# Substitutions in an antibody Fv modelled against SdhE

Target, the FAD assembly factor SdhE from Alphaproteobacteria: MTEPIELKRKRLLYRSKYCGNKEMDLILGTFAERNLETLSELQLNRYDELIRTPDLDLYDWIIGRKPVPPEFDHDVMKLLQAFKFYVERSESY

Starting Fv: VH: QVQLVQSGAEVKKPGASVKVSCKASGYSFDDYLIHWVRQAPGQGLEWMGWIHPYLGVTNYTQMFQGRVTMTRDTSISTAYMEVSRLRSDDTAVYYCARPPPQQREHQSLDVWGKGTTVTVSS VL: QSALTQPPSASGSPGQSVTISCTGTSSDLEDDGEFSWYQQHPGKAPKLMIYEVSKRPSGVPDRFSGSKSGNTASLTVSGLQAEDEADYYCSSLTVDNKVVFGGGTKLTVL

The site was largely helical. It included a basic stretch (K10, R11, R15), the aromatic residues Y14 and Y18, a loop from C19 to N21, the acidic D25 and D55, and nearby I51 and R52. All structures and binding effects described here were computed, and however reasonable they appear, none was measured.

Antibody residues are prefixed VH or VL and numbered sequentially along each chain; unprefixed residues belong to SdhE. Each mutant was built on and compared with the template, the best design up to that point. The starting Fv had no reliably modelled pose on the target.

## VH R104→G

With VH R104→G, the mutant ranked lower than the template. Glycine removed a long, positively charged side chain from CDR-H3, but neither design docked convincingly, so the decline could not be traced to a contact.

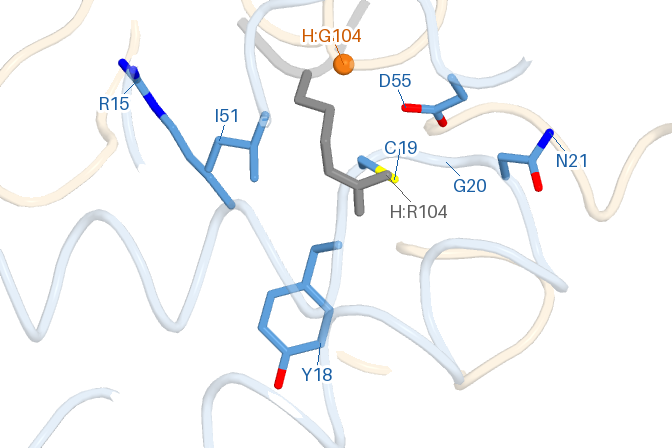
VH R104→G, with the old side chain in gray, the new residue in orange and target residues, including R15, C19 and D55, in blue. Each close-up shows one of several predicted models, with close polar atoms joined by dashes; the text counts only contacts that most of the models share.

## VH Y54→E + VL T94→I

The pair VH Y54→E + VL T94→I ranked lower. It replaced a CDR-H2 aromatic ring with an acid and made a CDR-L3 position more hydrophobic. The pose remained uncertain, leaving their separate effects unknown.

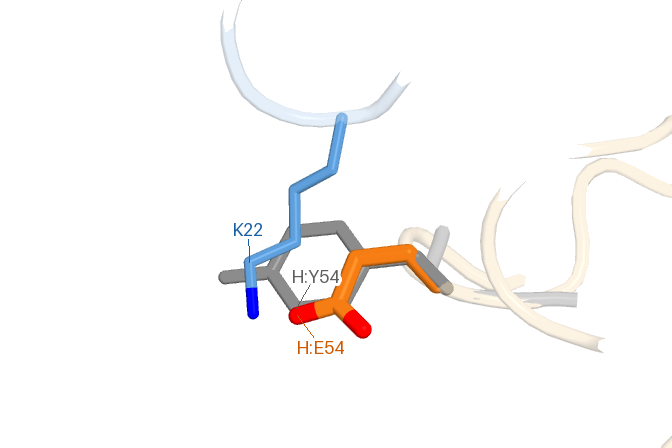
VH Y54→E, shown with target K22.

## VH L33→V + VH R104→Y

Combining VH L33→V + VH R104→Y lowered the ranking. A shorter aliphatic side chain in CDR-H1 and a neutral ring in CDR-H3 produced no dependable pose.

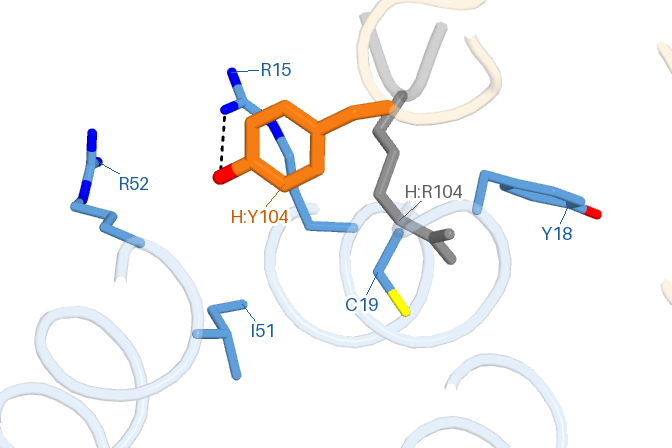
VH R104→Y in superimposed models, with target R15, Y18, C19, I51 and R52.

## VH D30→F + VH R104→N

The mutant VH D30→F + VH R104→N ranked below the template. CDR-H1 exchanged an acid for a hydrophobic ring and CDR-H3 exchanged its arginine for a short amide, with no trustworthy contacts to interpret.

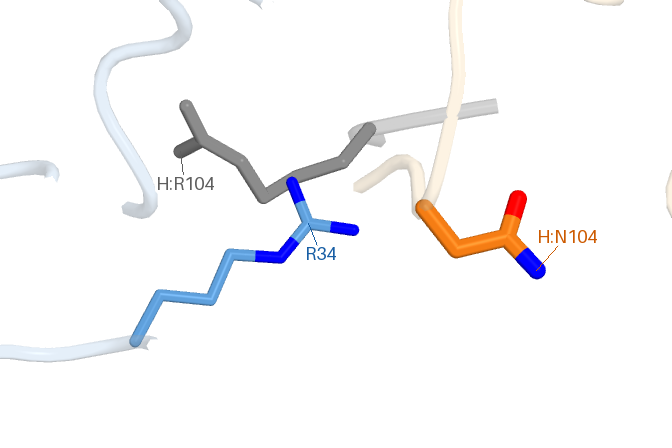
VH R104→N in superimposed models, with target R34.

## VH R104→V + VL D31→Q

VH R104→V + VL D31→Q ranked lower. Removing a positive charge from CDR-H3 and a negative one from CDR-L1 left the docking unresolved.

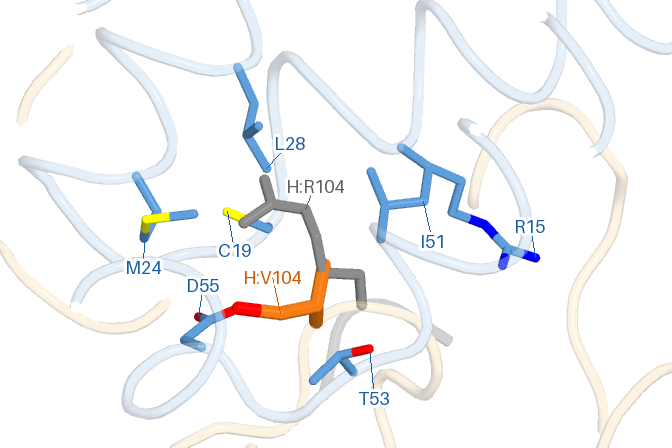
VH R104→V, shown with target R15, M24, L28, I51 and D55.

## VH L33→V + VL N97→D

For VH L33→V + VL N97→D, the ranking fell. The added acid in CDR-L3 might have complemented the basic helix, but no credible pose emerged. The starting Fv remained the template.

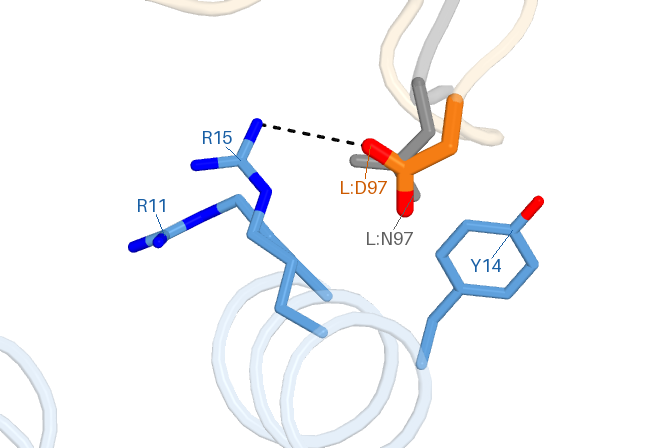
VL N97→D, shown with target R11, Y14 and R15.

## VH E105→A + VL E34→Y

With VH E105→A + VL E34→Y, the modelled interface improved greatly, and this mutant became the template. A well-defined pose appeared, in which VH A105 of CDR-H3 packed against R52 and VL Y34 of CDR-L1 grazed the same residue.

Both glutamates had thus given way to neutral residues beside an arginine. Arginine offers a hydrocarbon stem and a flat guanidinium face as well as a charge, and close packing may have suited R52 better than acids that are costly to strip of water. The shares of the two substitutions were not separated.

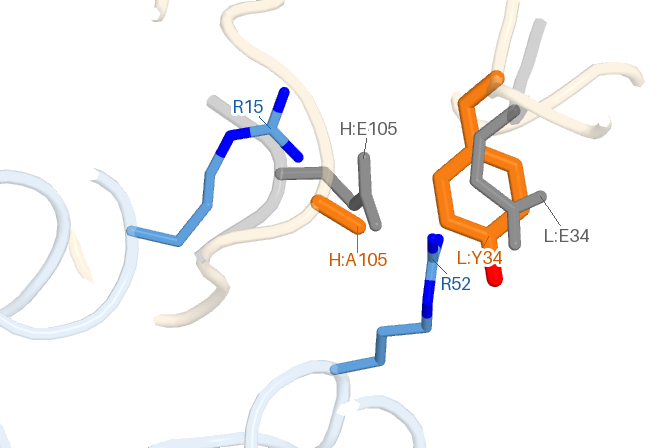
VH E105→A + VL E34→Y, shown with target R15 and R52.

## VL Y34→K

The single substitution VL Y34→K ranked far lower. The tyrosine had made only light contact with R52, yet with lysine the pose was no longer reliable. Repulsion from R52 and loss of the ring's support for neighboring loops were both possible causes.

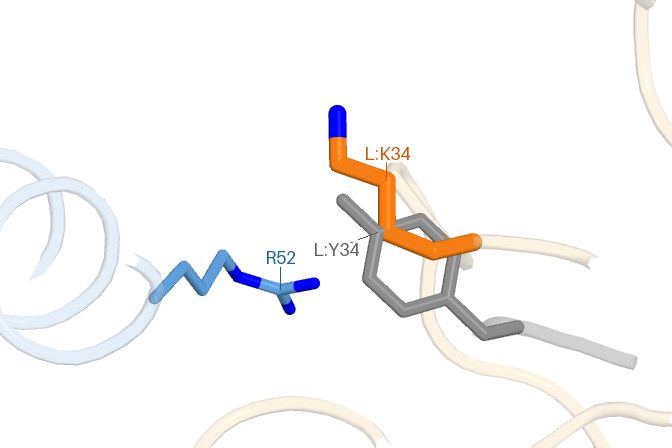
VL Y34→K, shown with target R52.

## VH A105→Y + VL Y34→E

The modelled interface deteriorated sharply with VH A105→Y + VL Y34→E. Both template residues had bordered R52, and the mutant had no settled pose. Tyrosine may have been too bulky for the alanine's place. Designs with either charge at VL 34 had now docked poorly, suggesting a preference for the neutral ring, although glutamate was not tested alone.

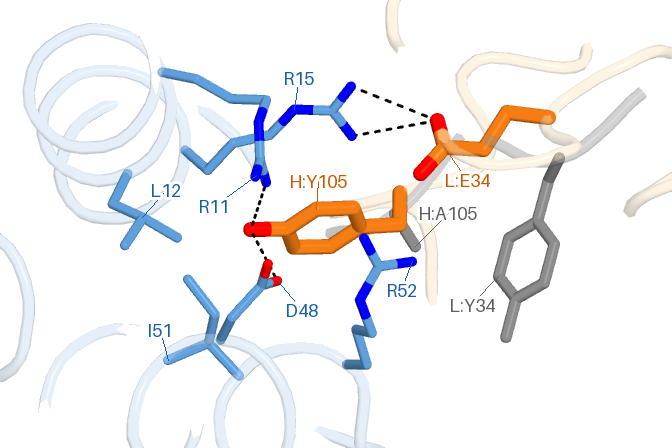
VH A105→Y + VL Y34→E, shown with target R11, R15, D48, I51 and R52.

## VL D96→F + VL N97→A

VL D96→F + VL N97→A ranked higher and was carried forward. In CDR-L3, the aspartate had only skimmed K10 and Y14, whereas phenylalanine packed against both. VL A97 retained the asparagine's packing on Y14 but gave up its hydrogen bond to R15.

Elsewhere, VH D31 came against N21, VH Y54 met L26, and VH Q103 formed a hydrogen bond to the R52 backbone. A nonpolar loop tip probably suited the Y14 ring and the K10 stem, though the gain belonged to the pair.

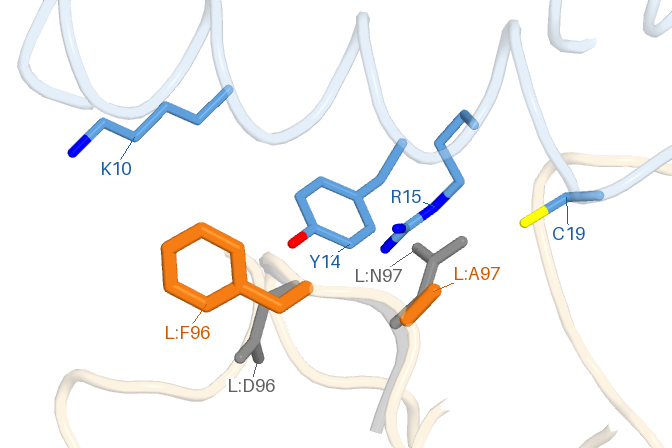
VL D96→F + VL N97→A, shown with target K10, Y14, R15 and C19.

## VL G33→E

VL G33→E improved the modelled interface and gave the next template. Neither residue at this CDR-L1 position touched the target consistently. VH Q107 gained a hydrogen bond to the C19 backbone, while VL E30 lost its salt bridges with R11 and R52, and the VL V95 backbone lost its hydrogen bond to R15. These changes did not readily explain the gain; replacing a flexible glycine may have altered the loop's shape.

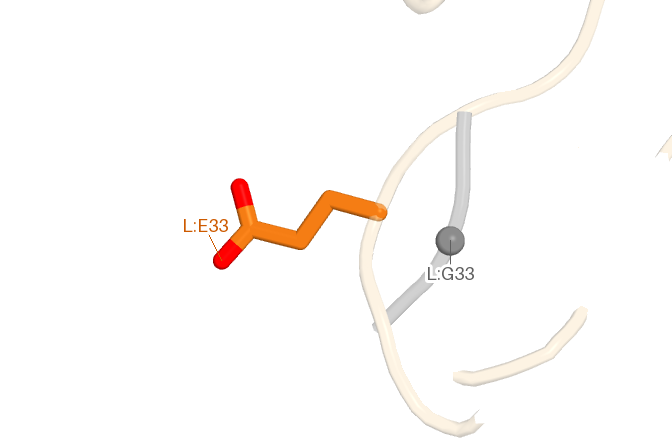
VL G33→E, with no target residue near enough to be drawn.

## VL L29→F + VL E30→D

The ranking was essentially unchanged by VL L29→F + VL E30→D, and the template was retained. VL 29 made no persistent contact with either side chain. VL D30, unlike the glutamate, lay against E3, bringing like charges together. VL D31 gained packing and a hydrogen bond at M1, and VL E33 formed a salt bridge with R15, so gains and repulsion may have cancelled.

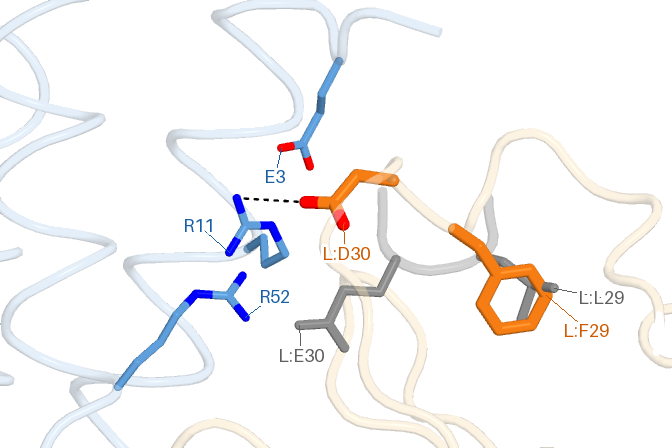
VL L29→F + VL E30→D in superimposed models, with target E3, R11 and R52.

## VH D31→F + VH W50→N

The mutant VH D31→F + VH W50→N ranked far below the template. In CDR-H1, VH D31 had packed against N21 and hydrogen-bonded to the K22 backbone, a bond that a phenyl ring cannot make. In CDR-H2, VH W50 had rested on Y18, which a small amide would cover poorly. Either loss could have explained why the pose became uncertain.

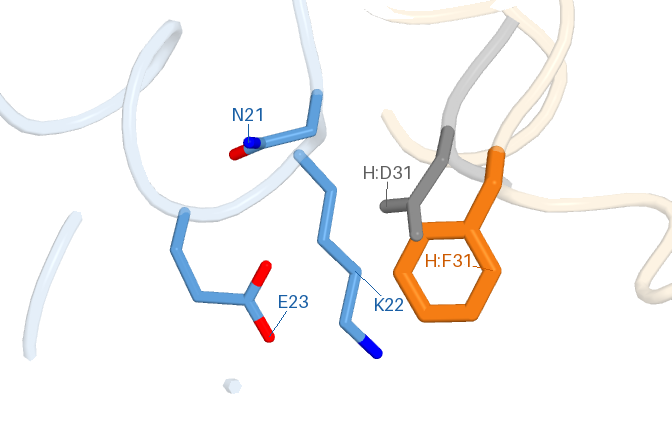
VH D31→F, shown with target N21, K22 and E23.

## VH R104→F + VL F96→W

With VH R104→F + VL F96→W, the modelled interface deteriorated severely and no reliable pose remained. In the template, VH R104 formed salt bridges with D25 and D55, hydrogen-bonded to the R15 and S16 backbones, and packed against C19, G20, L28 and I51. Phenylalanine could offer packing but none of the polar interactions, making this the likelier cause. The larger tryptophan may also have fitted poorly against K10 and Y14.

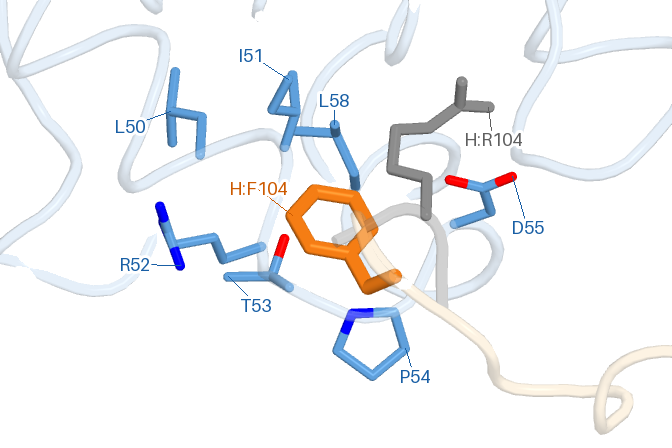
VH R104→F overlaid on the template pose, with target I51, R52, T53, P54 and D55.

## VH P100→V + VL E30→D

VH P100→V + VL E30→D ranked higher and became the template. Neither proline nor valine at VH 100 made steady contact, and VL D30 again sat beside the like-charged E3. New hydrogen bonds linked VH Q102 to the D55 backbone, the VH A105 backbone to R15, and the VL D32 backbone to R52.

Removing proline may have let CDR-H3 settle more closely. VL E30→D had brought no gain alongside VL L29→F, which hinted at a role for the valine without isolating it.

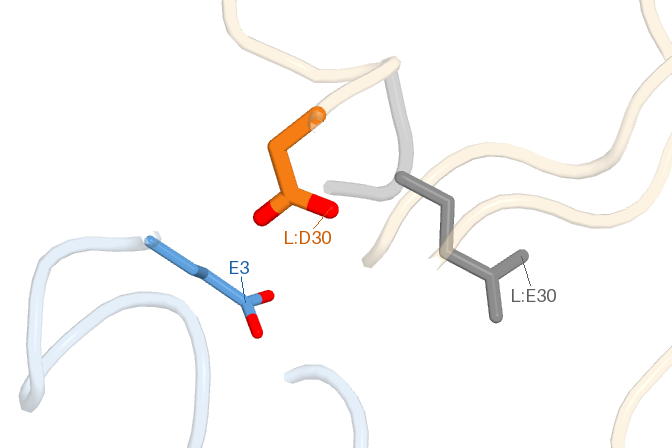
VL E30→D in superimposed models, with target E3.

## VH R104→N + VL S27→P

The ranking dropped steeply for VH R104→N + VL S27→P, and the pose became unreliable. Asparagine lacked the reach and charge to bridge D25 and D55 or to reproduce the arginine's packing, which now included M24. VL S27 had only brushed L7, although proline could have distorted CDR-L1. Every mutant lacking VH R104 had ranked lower, consistent with an anchoring role.

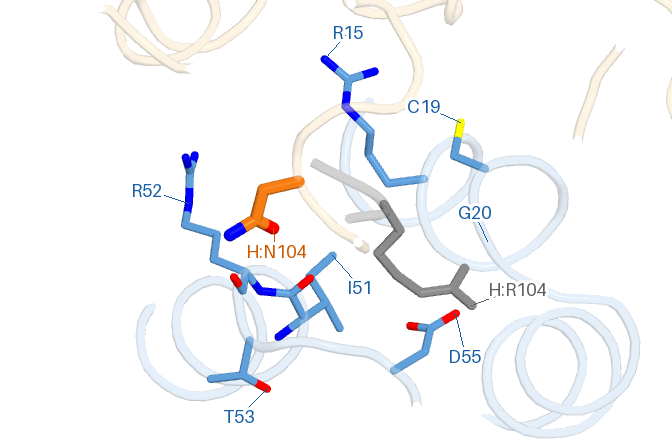
VH R104→N overlaid on the template pose, with target R15, C19, G20, I51 and D55.

## VH D30→E + VH Q107→K

VH D30→E + VH Q107→K caused a large deterioration in the modelled interface. The longer acid turned a marginal contact with K22 into a salt bridge, and VL D30 gained one with R15. However, VH K107 merely packed against C19, without the glutamine's hydrogen bond to its backbone, and VH Q102 lost its bonds to the D55 and L56 backbones. The new ion pairs apparently did not compensate for the disturbance of CDR-H3.

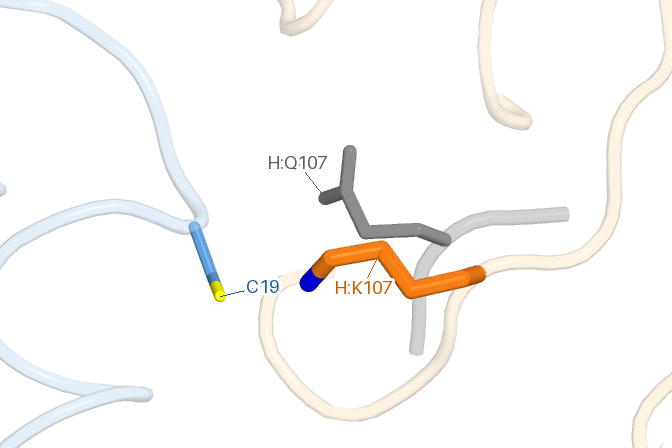
VH Q107→K, shown with target C19.

## VH H52→N

VH H52→N ranked lower than the template. The CDR-H2 histidine had packed against Y18 and hydrogen-bonded to D25. Asparagine kept the D25 bond and added one to the Y18 backbone, but lost the packing. VH W50 shifted from Y18 to Y14, and VH Q102 lost its bonds to D55. Despite new contacts from VH N59 to Y14 and VH Q103 to C19, the result suggested that a ring against Y18 mattered more than added hydrogen bonding.

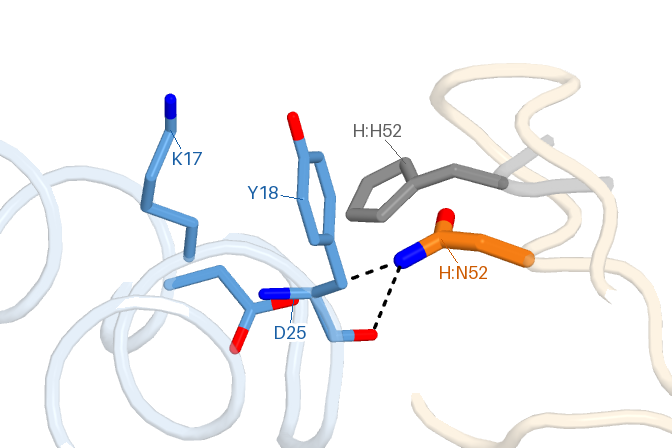
VH H52→N, shown with target K17, Y18 and D25.

## Final design and target preferences

The best design carried VH P100→V + VH E105→A + VL E30→D + VL G33→E + VL E34→Y + VL D96→F + VL N97→A. It ranked far higher than the starting Fv, and its interface was predicted with confidence.

Final Fv: VH: QVQLVQSGAEVKKPGASVKVSCKASGYSFDDYLIHWVRQAPGQGLEWMGWIHPYLGVTNYTQMFQGRVTMTRDTSISTAYMEVSRLRSDDTAVYYCARPVPQQRAHQSLDVWGKGTTVTVSS VL: QSALTQPPSASGSPGQSVTISCTGTSSDLDDDEYFSWYQQHPGKAPKLMIYEVSKRPSGVPDRFSGSKSGNTASLTVSGLQAEDEADYYCSSLTVFAKVVFGGGTKLTVL

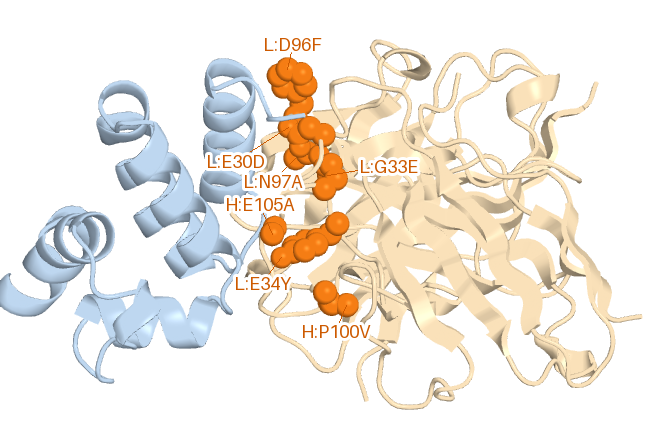
The final complex, with SdhE in pale blue, the Fv in pale orange and side chains that differ from the start as orange spheres.

The predictions favored an interface centered on arginine at VH 104, long enough to pack along L28 and I51 and charged to pair with D25 and D55. Glutamines at VH 102 and VH 107 flanked it, bonding to the target backbone at D55, L56 and C19, while VH D31 bonded to that of K22.

Around this polar center, the models favored rings and nonpolar side chains. VH W50 and VH H52 covered Y18, assisted by VH L55 and VH V57, and VL F96 and VL A97 covered Y14. R52 was best met by a small residue at VH 105 and tyrosine at VL 34. Glutamate was preferred to glycine at VL 33 and paired with R15 in the final model, while valine at VH 100 may have helped through loop shape.

The predictions argued against replacing VH R104, placing a charge at VL 34, or removing rings from around Y18. Bulk at VH 105, tryptophan at VL 96 and lysine at VH 107 were also suspect, though each was tested only in combination. Added salt bridges did not ensure stronger predicted binding, particularly when CDR-H3 lost its hydrogen bonds to the target backbone.